# Antibody variants against bacterial dephospho-CoA kinase

The target, bacterial dephospho-CoA kinase (possibly a single domain of it): MTLEEKFRLLSEEVMKNMANPDLDLELCFPNEAEEGCEVKKYPYLRVKYVVEGHDLYEKEIDIDPEYWEKDVKDLANFVSFQIQQFMEEIDSVEYGGE

The starting antibody Fv, with heavy (HC) and light (LC) chains each numbered sequentially: VH: EVQLVQSGAEVKKPGASVKVSCKASGYTFTRNIMHWVRQAPGQGLEWIGGIFPGLGLTFYRRKFQGRVTMTADTSTSTVYMELSSLRSEDTAVYYCARLKSKGGSSGFYWGQGTLVTVSS VL: DVQVTQSPSSLSASVGDRVTITCRSSQSLKGPKGRNLLSWYLHKPGKAPQLLIYEASSRASGVPDRFSGSGSGTDFTLTISSLQPEDFATYYCQQTLNVPFTFGQGTKVEIK

The two are predicted to dock like this:
């Protein structure tokens, strides 16, 4: 399985887990300049979260080389947990928490 | 008000497992990550991992992977942390905690702690 | 992982003294809207940690005015302006920008 194929499967699994229409995920590869992606040492996932009033929040989740050896489900759990923490942070700011 | 109430102290032998509970109230249990932190005698605070009960998502610090399992029971608003293959260095006070939602997202609201003692 | 380092590891002080503790992060702790995701805790044996400061400088509810936090990005300071008898404890900084969350090593404030 190529690195690119693995990250595509990862993205599919994360979107399935989160099932949130306000989230958008983009894979960014190392040493590639693409629209919206910075050139970085390691692959990373760019997460966009849109909240009430059209505010856009972004977070980058770096995928360390050690995580490249994990199967897609384990990677998806790591990424999904990071996204959940990020959304809780944003929701606390925008909605005042519970 | 937010309350995190943990199970009582445990004494275990090396090689055994312990399961600590944390019952939550005063907030939406399924929409907030519950974290676990420990402090061994004479040591600092150490984050173990967390669980998001709404989706059953877990993440564990690398040091604990393979030995820790976190679960949640949404019907009782209770999370559990099970640590297996106990060693003497696992003797510690174990805390559940969540990020404080009122006034910010950056501070923990803690349970009372559970002393786990691992001794021969 | 984000590392946070406290200084000093311990100090001796008298009631009424001004105490300063520093925390340095291996990367910027600025989160959404520029908020610094660093917290300070007071911890006494046998008790749960008590939140003192969140977002680097915001005092938690019920925390006395003598506690203040400052700093931004990577360098942060907790100040106790006039130490009281109940302030002898161990203090921790914590980052909550990224999991795994990490704590400083702690600073034990002892009576002189």
């Amino acid at each position: 399985m190529t690195l690119e194929e693995k990250f595509r499967l990862l993205s599919e699994e994360v979107m399935k887990n989160m099932a949130n229409p306000d989230l958008d995920l983009e894979l960014c590869f190392p040493n590639e300049a693409e629209e919206g992606c910075e050139v970085k040492k390691y692959p990373y996932l760019r997460v966009k979260y849109v909240v009430e009033g059209h505010d856009l929040y972004e977070k980058e989740i770096d995928i360390d080389p050690e995580y490249w050896e994990k199967d897609v489900k384990d990677l998806a759990n790591f990424v999904s947990f990071q996204i959940q923490q990020f959304m809780e942070e944003i929701d606390s700011v925008e909605y005042g928490g519970e | 008000e937010v309350q995190l109430v943990q199970s009582g102290a445990e004494v275990k032998k090396p090689g055994a497992s312990v399961k600590v509970s944390c019952k939550a109230s005063g907030y939406t249990f399924t929409r907030n990550i519950m974290h676990w932190v420990r402090q061994a005698p004479g040591q600092g605070l150490e984050w173990i991992g967390g669980i998001f009960p709404g989706l059953g998502l877990t993440f564990y610090r690398r040091k604990f992977q393979g030995r820790v399992t976190m679960t949640a029971d949404t019907s009782t608003s209770t999370v559990y942390m099970e640590l297996s293959s106990l060693r003497s260095e696992d003797t510690a006070v174990y805390y559940c905690a969540r990020l404080k939602s009122k006034g910010g997202s950056s501070g923990f609201y803690w349970g009372q702690g559970t002393l786990v003692t691992v001794s021969s | 992982d984000v590392q946070v380092t406290q200084s000093p590891s311990s100090l001796s002080a008298s009631v009424g003294d001004r105490v300063t503790i520093t925390c340095r992060s291996s990367q910027s702790l600025k989160g959404p809207k520029g908020r610094n995701l660093l917290s300070w805790y007071l911890h006494k044996p046998g008790k749960a940690p008590q939140l003192l400061i969140y977002e680097a400088s915001s005092r938690a509810s019920g925390v006395p005015d003598r506690f203040s936090g400052s700093g931004s990005g990577t360098d942060f300071t907790l100040t106790i302006s006039s130490l009281q008898p109940e302030d002898f404890a161990t203090y921790y900084c914590q980052q909550t920008l990224n999991v795994p969350f990490t704590f400083g090593q702690g600073t034990k404030v002892e009576i002189k």

All structures and binding effects described here are predicted by computation rather than measured.

## Around target Gln85 and Glu89

Step 1 is HC I33V. HC Ile33, in CDR-H1, rests against target Phe81, Gln84, Gln85 and Glu88, and its backbone hydrogen-bonds to Glu88. Predicted affinity falls sharply, so the starting design remains the baseline, the best design so far. The variant has no reliable bound model. Valine is one carbon smaller, which suggests that this site needs a side chain with more reach.

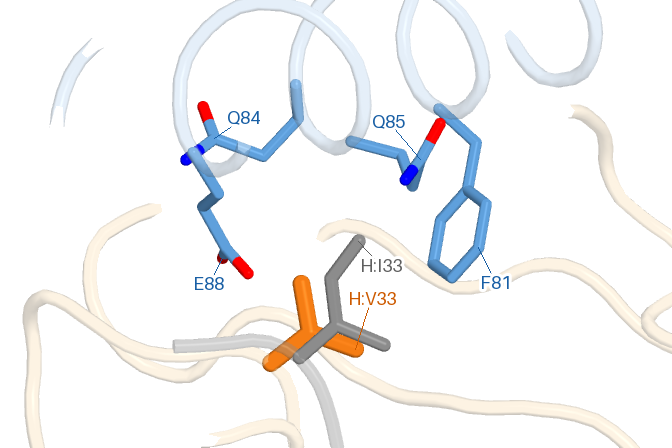
HC I33V, with the old side chain in gray, the new one in orange, and target Phe81, Gln84, Gln85 and Glu88 in blue. Throughout, dashed lines are the polar contacts of just the one model drawn; the text goes by what most predictions agree on, which may be fewer bonds.

Step 2, LC P32I, replaces a CDR-L1 proline lying against target Tyr57, Phe86, Glu89 and Ile90. The mutation is predicted to boost binding and joins the baseline. Isoleucine keeps those neighbors, reaches target Val93 and makes a backbone hydrogen bond to Glu89. It probably helps both by covering more of this largely hydrophobic patch and by supplying the backbone NH that proline lacks.

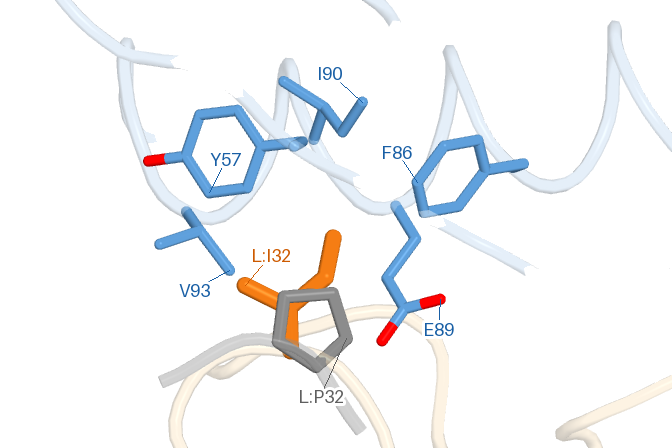
LC P32I beside target Tyr57, Phe86, Glu89, Ile90 and Val93.

Step 3 is LC F101N, in CDR-L3, where the phenylalanine leans on target Gln85. This is computed to be favorable and is carried forward. Asparagine hydrogen-bonds to Gln85, and the LC Leu97 backbone gains a bond to target Gln82. The glutamine's amide seems better served by a compact polar partner than by a ring.

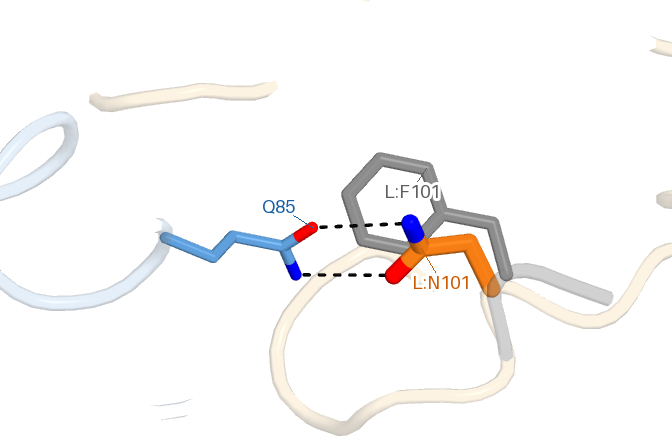
LC F101N with target Gln85.

## The heavy-chain loops and the target's C-terminal stretch

Step 4, HC N32Y, enlarges a CDR-H1 residue that only grazes target Glu88 and Glu98. Predicted affinity hardly moves, and the baseline stays. Tyrosine settles against both glutamates, but backbone hydrogen bonds shift elsewhere, forming at target Gln84 and breaking at Ser92 and Gln82. The gains and losses may cancel.

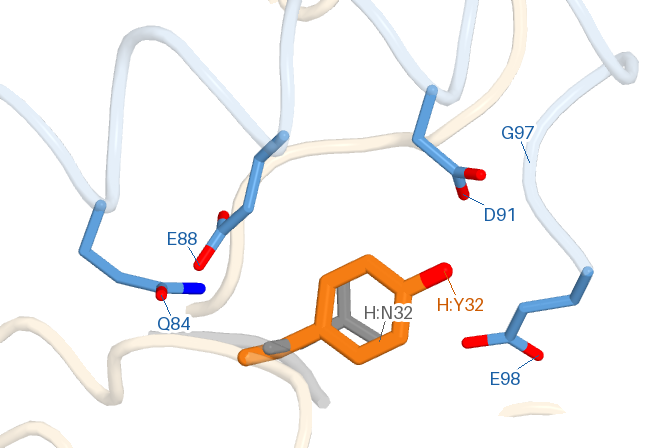
HC N32Y among target Gln84, Glu88, Asp91, Gly97 and Glu98.

Step 5 combines HC I33M, F52Y and L55Y with LC N98G. HC Ile33 touches target Phe81, Gln84 and Gln85. In CDR-H2, HC Phe52 meets Gln84 and HC Leu55 skims Asn17 and Met18, while LC Asn98 hydrogen-bonds to target Lys59. The variant is predicted to bind far worse and is dropped. Methionine keeps the old contacts and adds Glu88, the tyrosines add little, and glycine loses the Lys59 bond. That loss or a floppier CDR-L3 could contribute, but no mutation can be singled out.

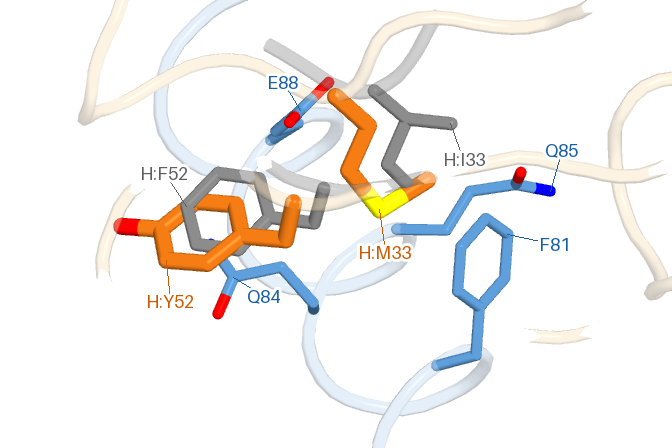
HC I33M and F52Y with target Phe81, Gln84, Gln85 and Glu88.

Step 6 makes HC I33L, at the same Phe81 site, plus HC S101V, G104E and S105T in CDR-H3. HC Ser101 touches target Gly97, HC Gly104 hydrogen-bonds to Ser92, and HC Ser105 bonds to Glu88, Glu89 and Ser92. The set is computed to be neutral and is not kept. Leucine preserves isoleucine's contacts and adds Glu88, whereas the mutated CDR-H3 positions retain only threonine's touch on Ser92. Those hydrogen bonds may be worth little, or new packing on target Phe81 and Asn77 may compensate.

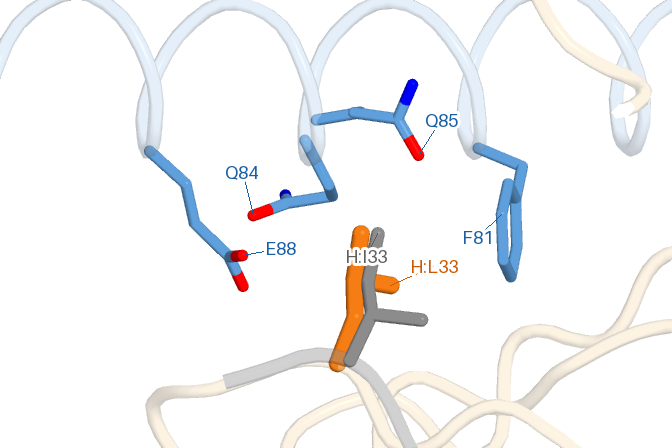
HC I33L against target Phe81, Gln84, Gln85 and Glu88.

## CDR-L1 and the loops across from it

Step 7 is LC R35K, at an arginine resting on target Val93. Predicted binding is about the same, so the baseline holds. Lysine keeps the charge but finds no lasting contact, suggesting that the arginine's packing contributes little.

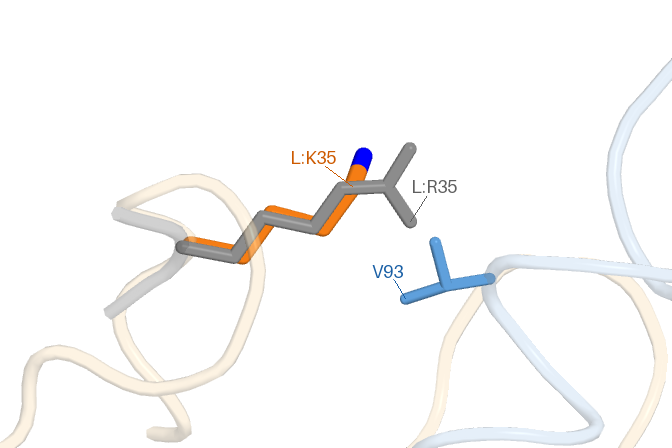
LC R35K near target Val93.

Step 8 joins HC L99D and S101R with LC I32L and N101F. HC Leu99 and LC Asn101 both contact target Gln85, HC Ser101 touches Gly97, and LC Ile32 covers the Tyr57 patch. Together they are predicted to diminish binding greatly, and none is kept. The new leucine matches isoleucine's contacts and the arginine merely brushes Ser92. At Gln85, aspartate loses contact and phenylalanine trades a hydrogen bond for packing. That last change reverses step 3, so it plausibly explains part of the fall.

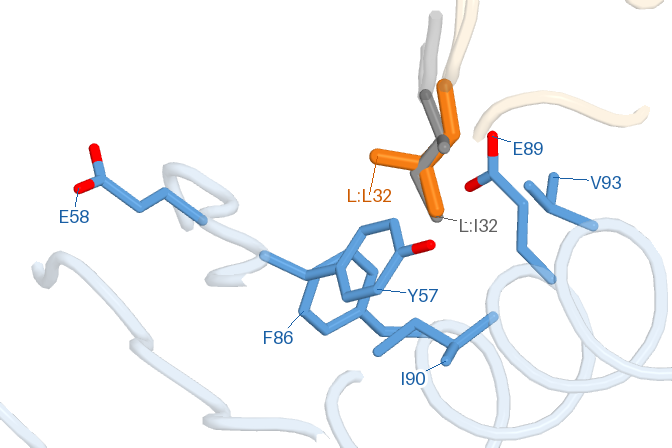
LC I32L with target Tyr57, Phe86, Glu89, Ile90 and Val93.

Step 9 brings together HC N32Y and F52S with LC I32V and R35K. HC Asn32 sits loosely by target Glu88 and Glu98, HC Phe52 lies on Gln84, LC Ile32 on the Tyr57 patch and LC Arg35 on Val93. Predicted affinity rises, and all four mutations enter the baseline.

HC Tyr32 lies against both glutamates and hydrogen-bonds to the Glu98 backbone. HC Ser52 touches target Phe81 and bonds to Gln84, while LC Val32 holds the patch except for Ile90 and LC Lys35 has no stable partner. Since N32Y and R35K are each neutral alone, the gain probably comes from F52S, I32V or the mutations acting together.

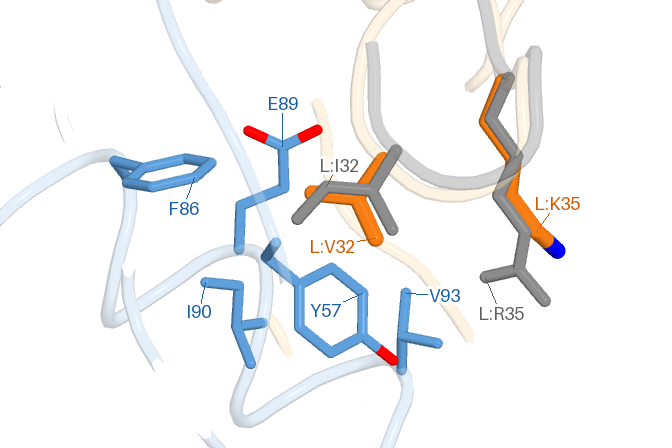
LC I32V and R35K with target Tyr57, Phe86, Glu89, Ile90 and Val93.

## CDR-H3, CDR-H2 and their surroundings

Step 10, HC G103Q, adds a side chain where CDR-H3 only skims target Gly96. No real change in binding is predicted, and glycine stays. Glutamine comes no closer to engaging Gly96, so the position appears peripheral.

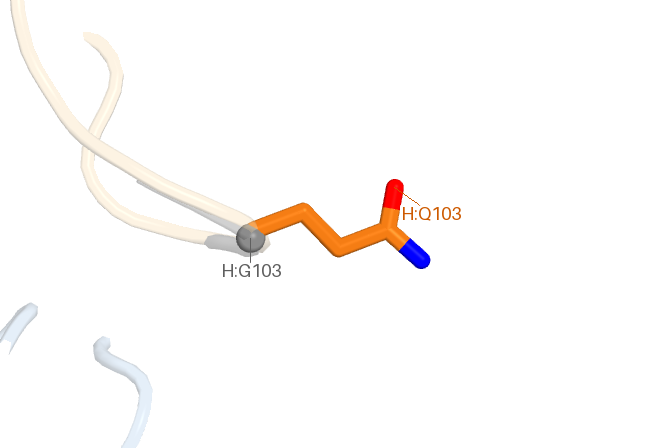
HC G103Q, with no target residue near enough to be drawn.

Step 11 tries HC S52I and S101Y with LC V32H and N101K. HC Ser52 hydrogen-bonds to target Gln84, HC Ser101 to Ser92 and Glu98, and LC Asn101 to Gln85, while LC Val32 occupies the Tyr57 patch. The combination is computed to be strongly unfavorable and is discarded. No dependable bound structure emerges, so contacts cannot explain the result. Every replacement is larger, making crowding one possibility.

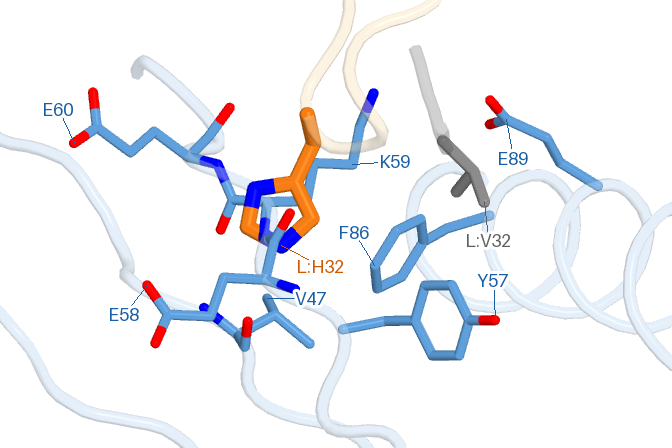
LC V32H laid onto the baseline's pose, near target Tyr57, Lys59, Phe86 and Glu89.

Step 12 consists of HC Y32F, S52D and S105L with LC G31N. HC Tyr32 bonds to the target Glu98 backbone and HC Ser52 to Gln84, while HC Ser105 and LC Gly31 lie at the fringe of Glu89. Predicted affinity falls steeply, leaving the baseline unchanged. The new leucine and asparagine both engage Glu89, but phenylalanine and aspartate lose their predecessors' hydrogen bonds. Placing a carboxylate against this acidic target may also be costly, although these effects cannot be separated.

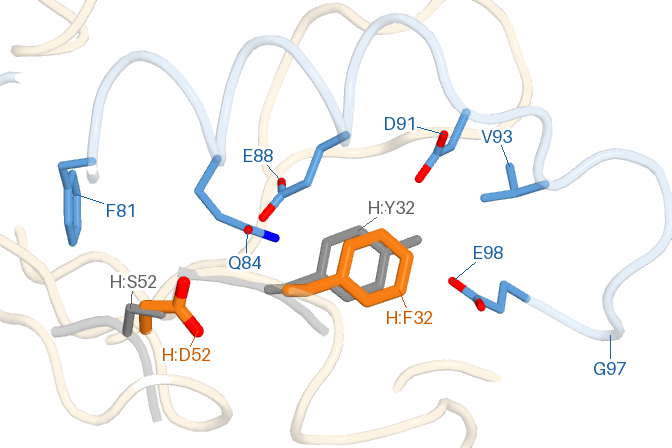
HC Y32F and S52D with target Phe81, Gln84, Glu88 and Glu98.

Step 13 is HC S52N alone, at the serine that touches target Phe81 and bonds to Gln84. It is predicted to bind worse, so serine remains. Asparagine keeps Phe81 but loses the Gln84 bond, and HC Arg31 and Tyr32 lose polar links to target Glu98. Polarity alone is apparently not enough, and the small size of serine may be what lets its hydroxyl fit.

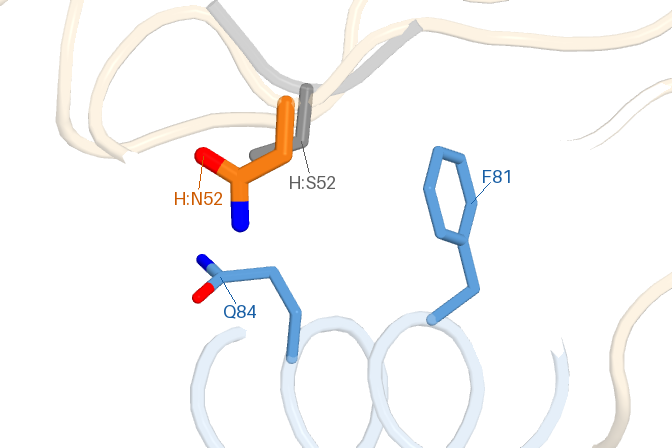
HC S52N beside target Phe81 and Gln84.

## Target Glu98 and the rim of the interface

Step 14 groups HC Y27H, L57M and S101N with LC N98D. HC Tyr27 rests on target Glu98 and HC Leu57 on Asn17 and Asn77; HC Ser101 bonds to Ser92 and Glu98, and LC Asn98 to Lys59. Predicted affinity holds level, and the set is not adopted. The old partners remain, methionine adds Ser80, asparagine adds Glu88 and Gly97, and aspartate forms a salt bridge with Lys59. Loss of the salt bridge from HC Arg31 to target Glu98 may offset these gains.

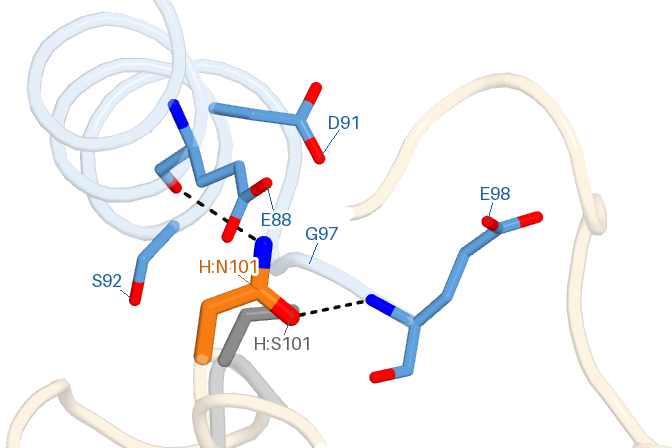
HC S101N with target Glu88, Asp91, Ser92, Gly97 and Glu98.

Step 15 makes HC Y32H, L99Y and S101M with LC N101Y. HC Tyr32 and Ser101 both bond to the target Glu98 backbone, while HC Leu99 and LC Asn101 meet Gln85. This is predicted to diminish binding severely and is set aside. Histidine bonds to Glu88 and Glu98, and methionine gives up Glu98 to lie on Glu88 and Glu89. LC Tyr101 still bonds to Gln85, but HC Tyr99 scarcely contacts it. Two rings may fit poorly there, though the contacts give no clear cause.

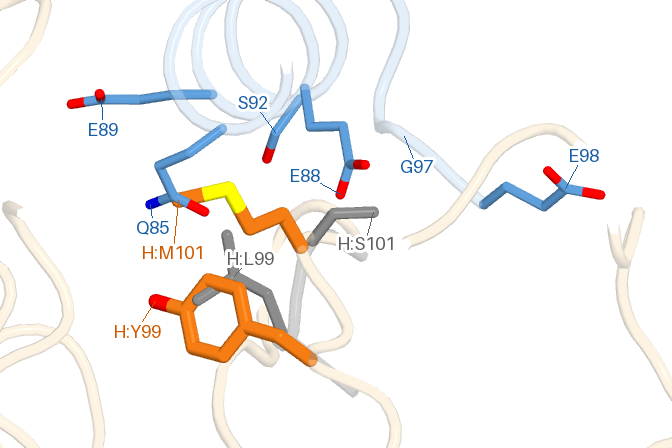
HC S101M and L99Y with target Gln85, Glu88, Glu89, Ser92 and Glu98.

Step 16 combines HC Y32N, L55K and T58A with LC K33R. HC Tyr32 contacts target Glu88 and Glu98, HC Leu55 touches Met18 and Gln84, the HC Thr58 backbone bonds to Asn77, and LC Lys33 lies along Tyr57 and Val93. The variant is computed to be unfavorable, and the baseline stands. Arginine gains a salt bridge to Glu94, but the mutated positions let go of Glu98, Gln84, Tyr57 and the Asn77 bond. HC Ser52 also loses its Gln84 bond, an echo of step 13 that may account for some of the decline.

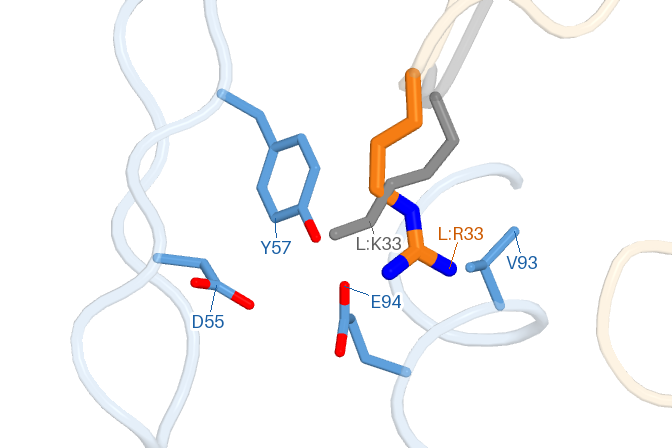
LC K33R with target Asp55, Tyr57, Val93 and Glu94.

Step 17 isolates HC S101N, at the serine bonded to target Ser92 and Glu98. It is predicted to bind about as well as the baseline, which keeps serine. Asparagine preserves those bonds, adds another to the Glu88 backbone and nestles against Ser92 and Gly97. The new contacts may only repay the cost of stripping water from the amide.

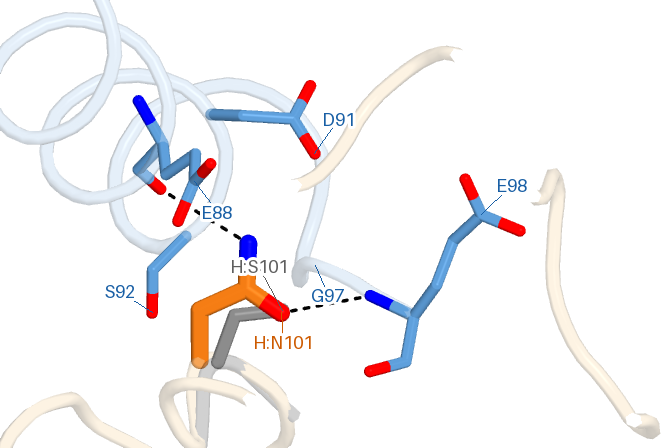
HC S101N among target Glu88, Asp91, Ser92, Gly97 and Glu98.

Step 18, HC F59M, replaces a CDR-H2 ring lying on target Phe78 and Phe81. The computed effect on binding is negligible, and phenylalanine stays. Methionine touches the same residues, implying that hydrophobic bulk matters more here than aromaticity.

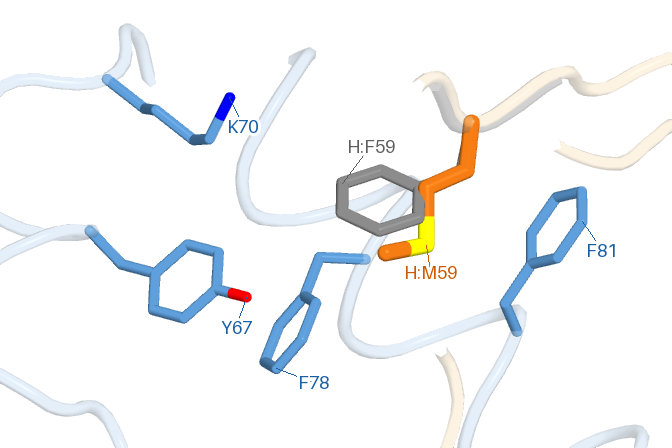
HC F59M with target Tyr67, Lys70, Phe78 and Phe81.

## The whole interface

The top-ranked design is the step 9 variant, which is predicted to bind far better than the start. It differs from the start by HC N32Y and F52S and by LC P32V, R35K and F101N.

Its sequence: VH: EVQLVQSGAEVKKPGASVKVSCKASGYTFTRYIMHWVRQAPGQGLEWIGGISPGLGLTFYRRKFQGRVTMTADTSTSTVYMELSSLRSEDTAVYYCARLKSKGGSSGFYWGQGTLVTVSS VL: DVQVTQSPSSLSASVGDRVTITCRSSQSLKGVKGKNLLSWYLHKPGKAPQLLIYEASSRASGVPDRFSGSGSGTDFTLTISSLQPEDFATYYCQQTLNVPNTFGQGTKVEIK

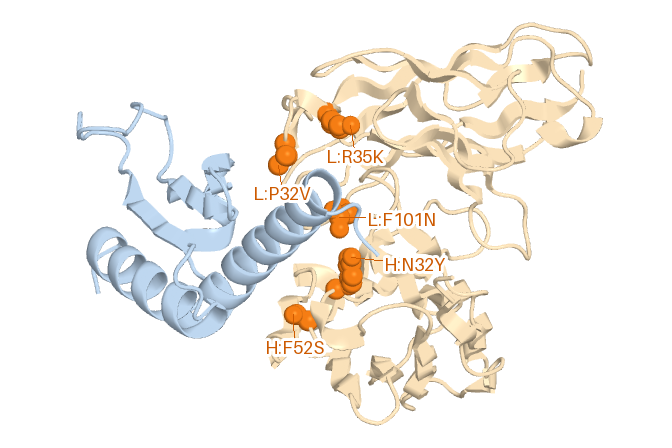
The final complex, with the target in pale blue, the binder in pale orange and side chains that differ from the start as orange spheres.

The predictions favor a binder that covers the target helix around Phe81 to Glu89 with hydrophobic side chains and offers its glutamines compact polar partners. Isoleucine suits HC 33, where leucine is tolerated in combination, and phenylalanine or methionine suits HC 59. Isoleucine or valine at LC 32 covers the target's Tyr57 and Phe86 patch while leaving a backbone NH available for Glu89. Serine at HC 52 pairs with target Gln84, and asparagine at LC 101 pairs with Gln85, which HC Leu99 also touches.

The predictions disfavor valine at HC 33, asparagine at HC 52, proline at LC 32 and phenylalanine at LC 101. Charged or bulky replacements at HC 52, HC 99 and LC 101 also look risky, though that evidence comes mostly from combined mutations. Extra contacts near the target's C-terminal tail, from HC 32 or HC 101, bring no predicted gain on their own.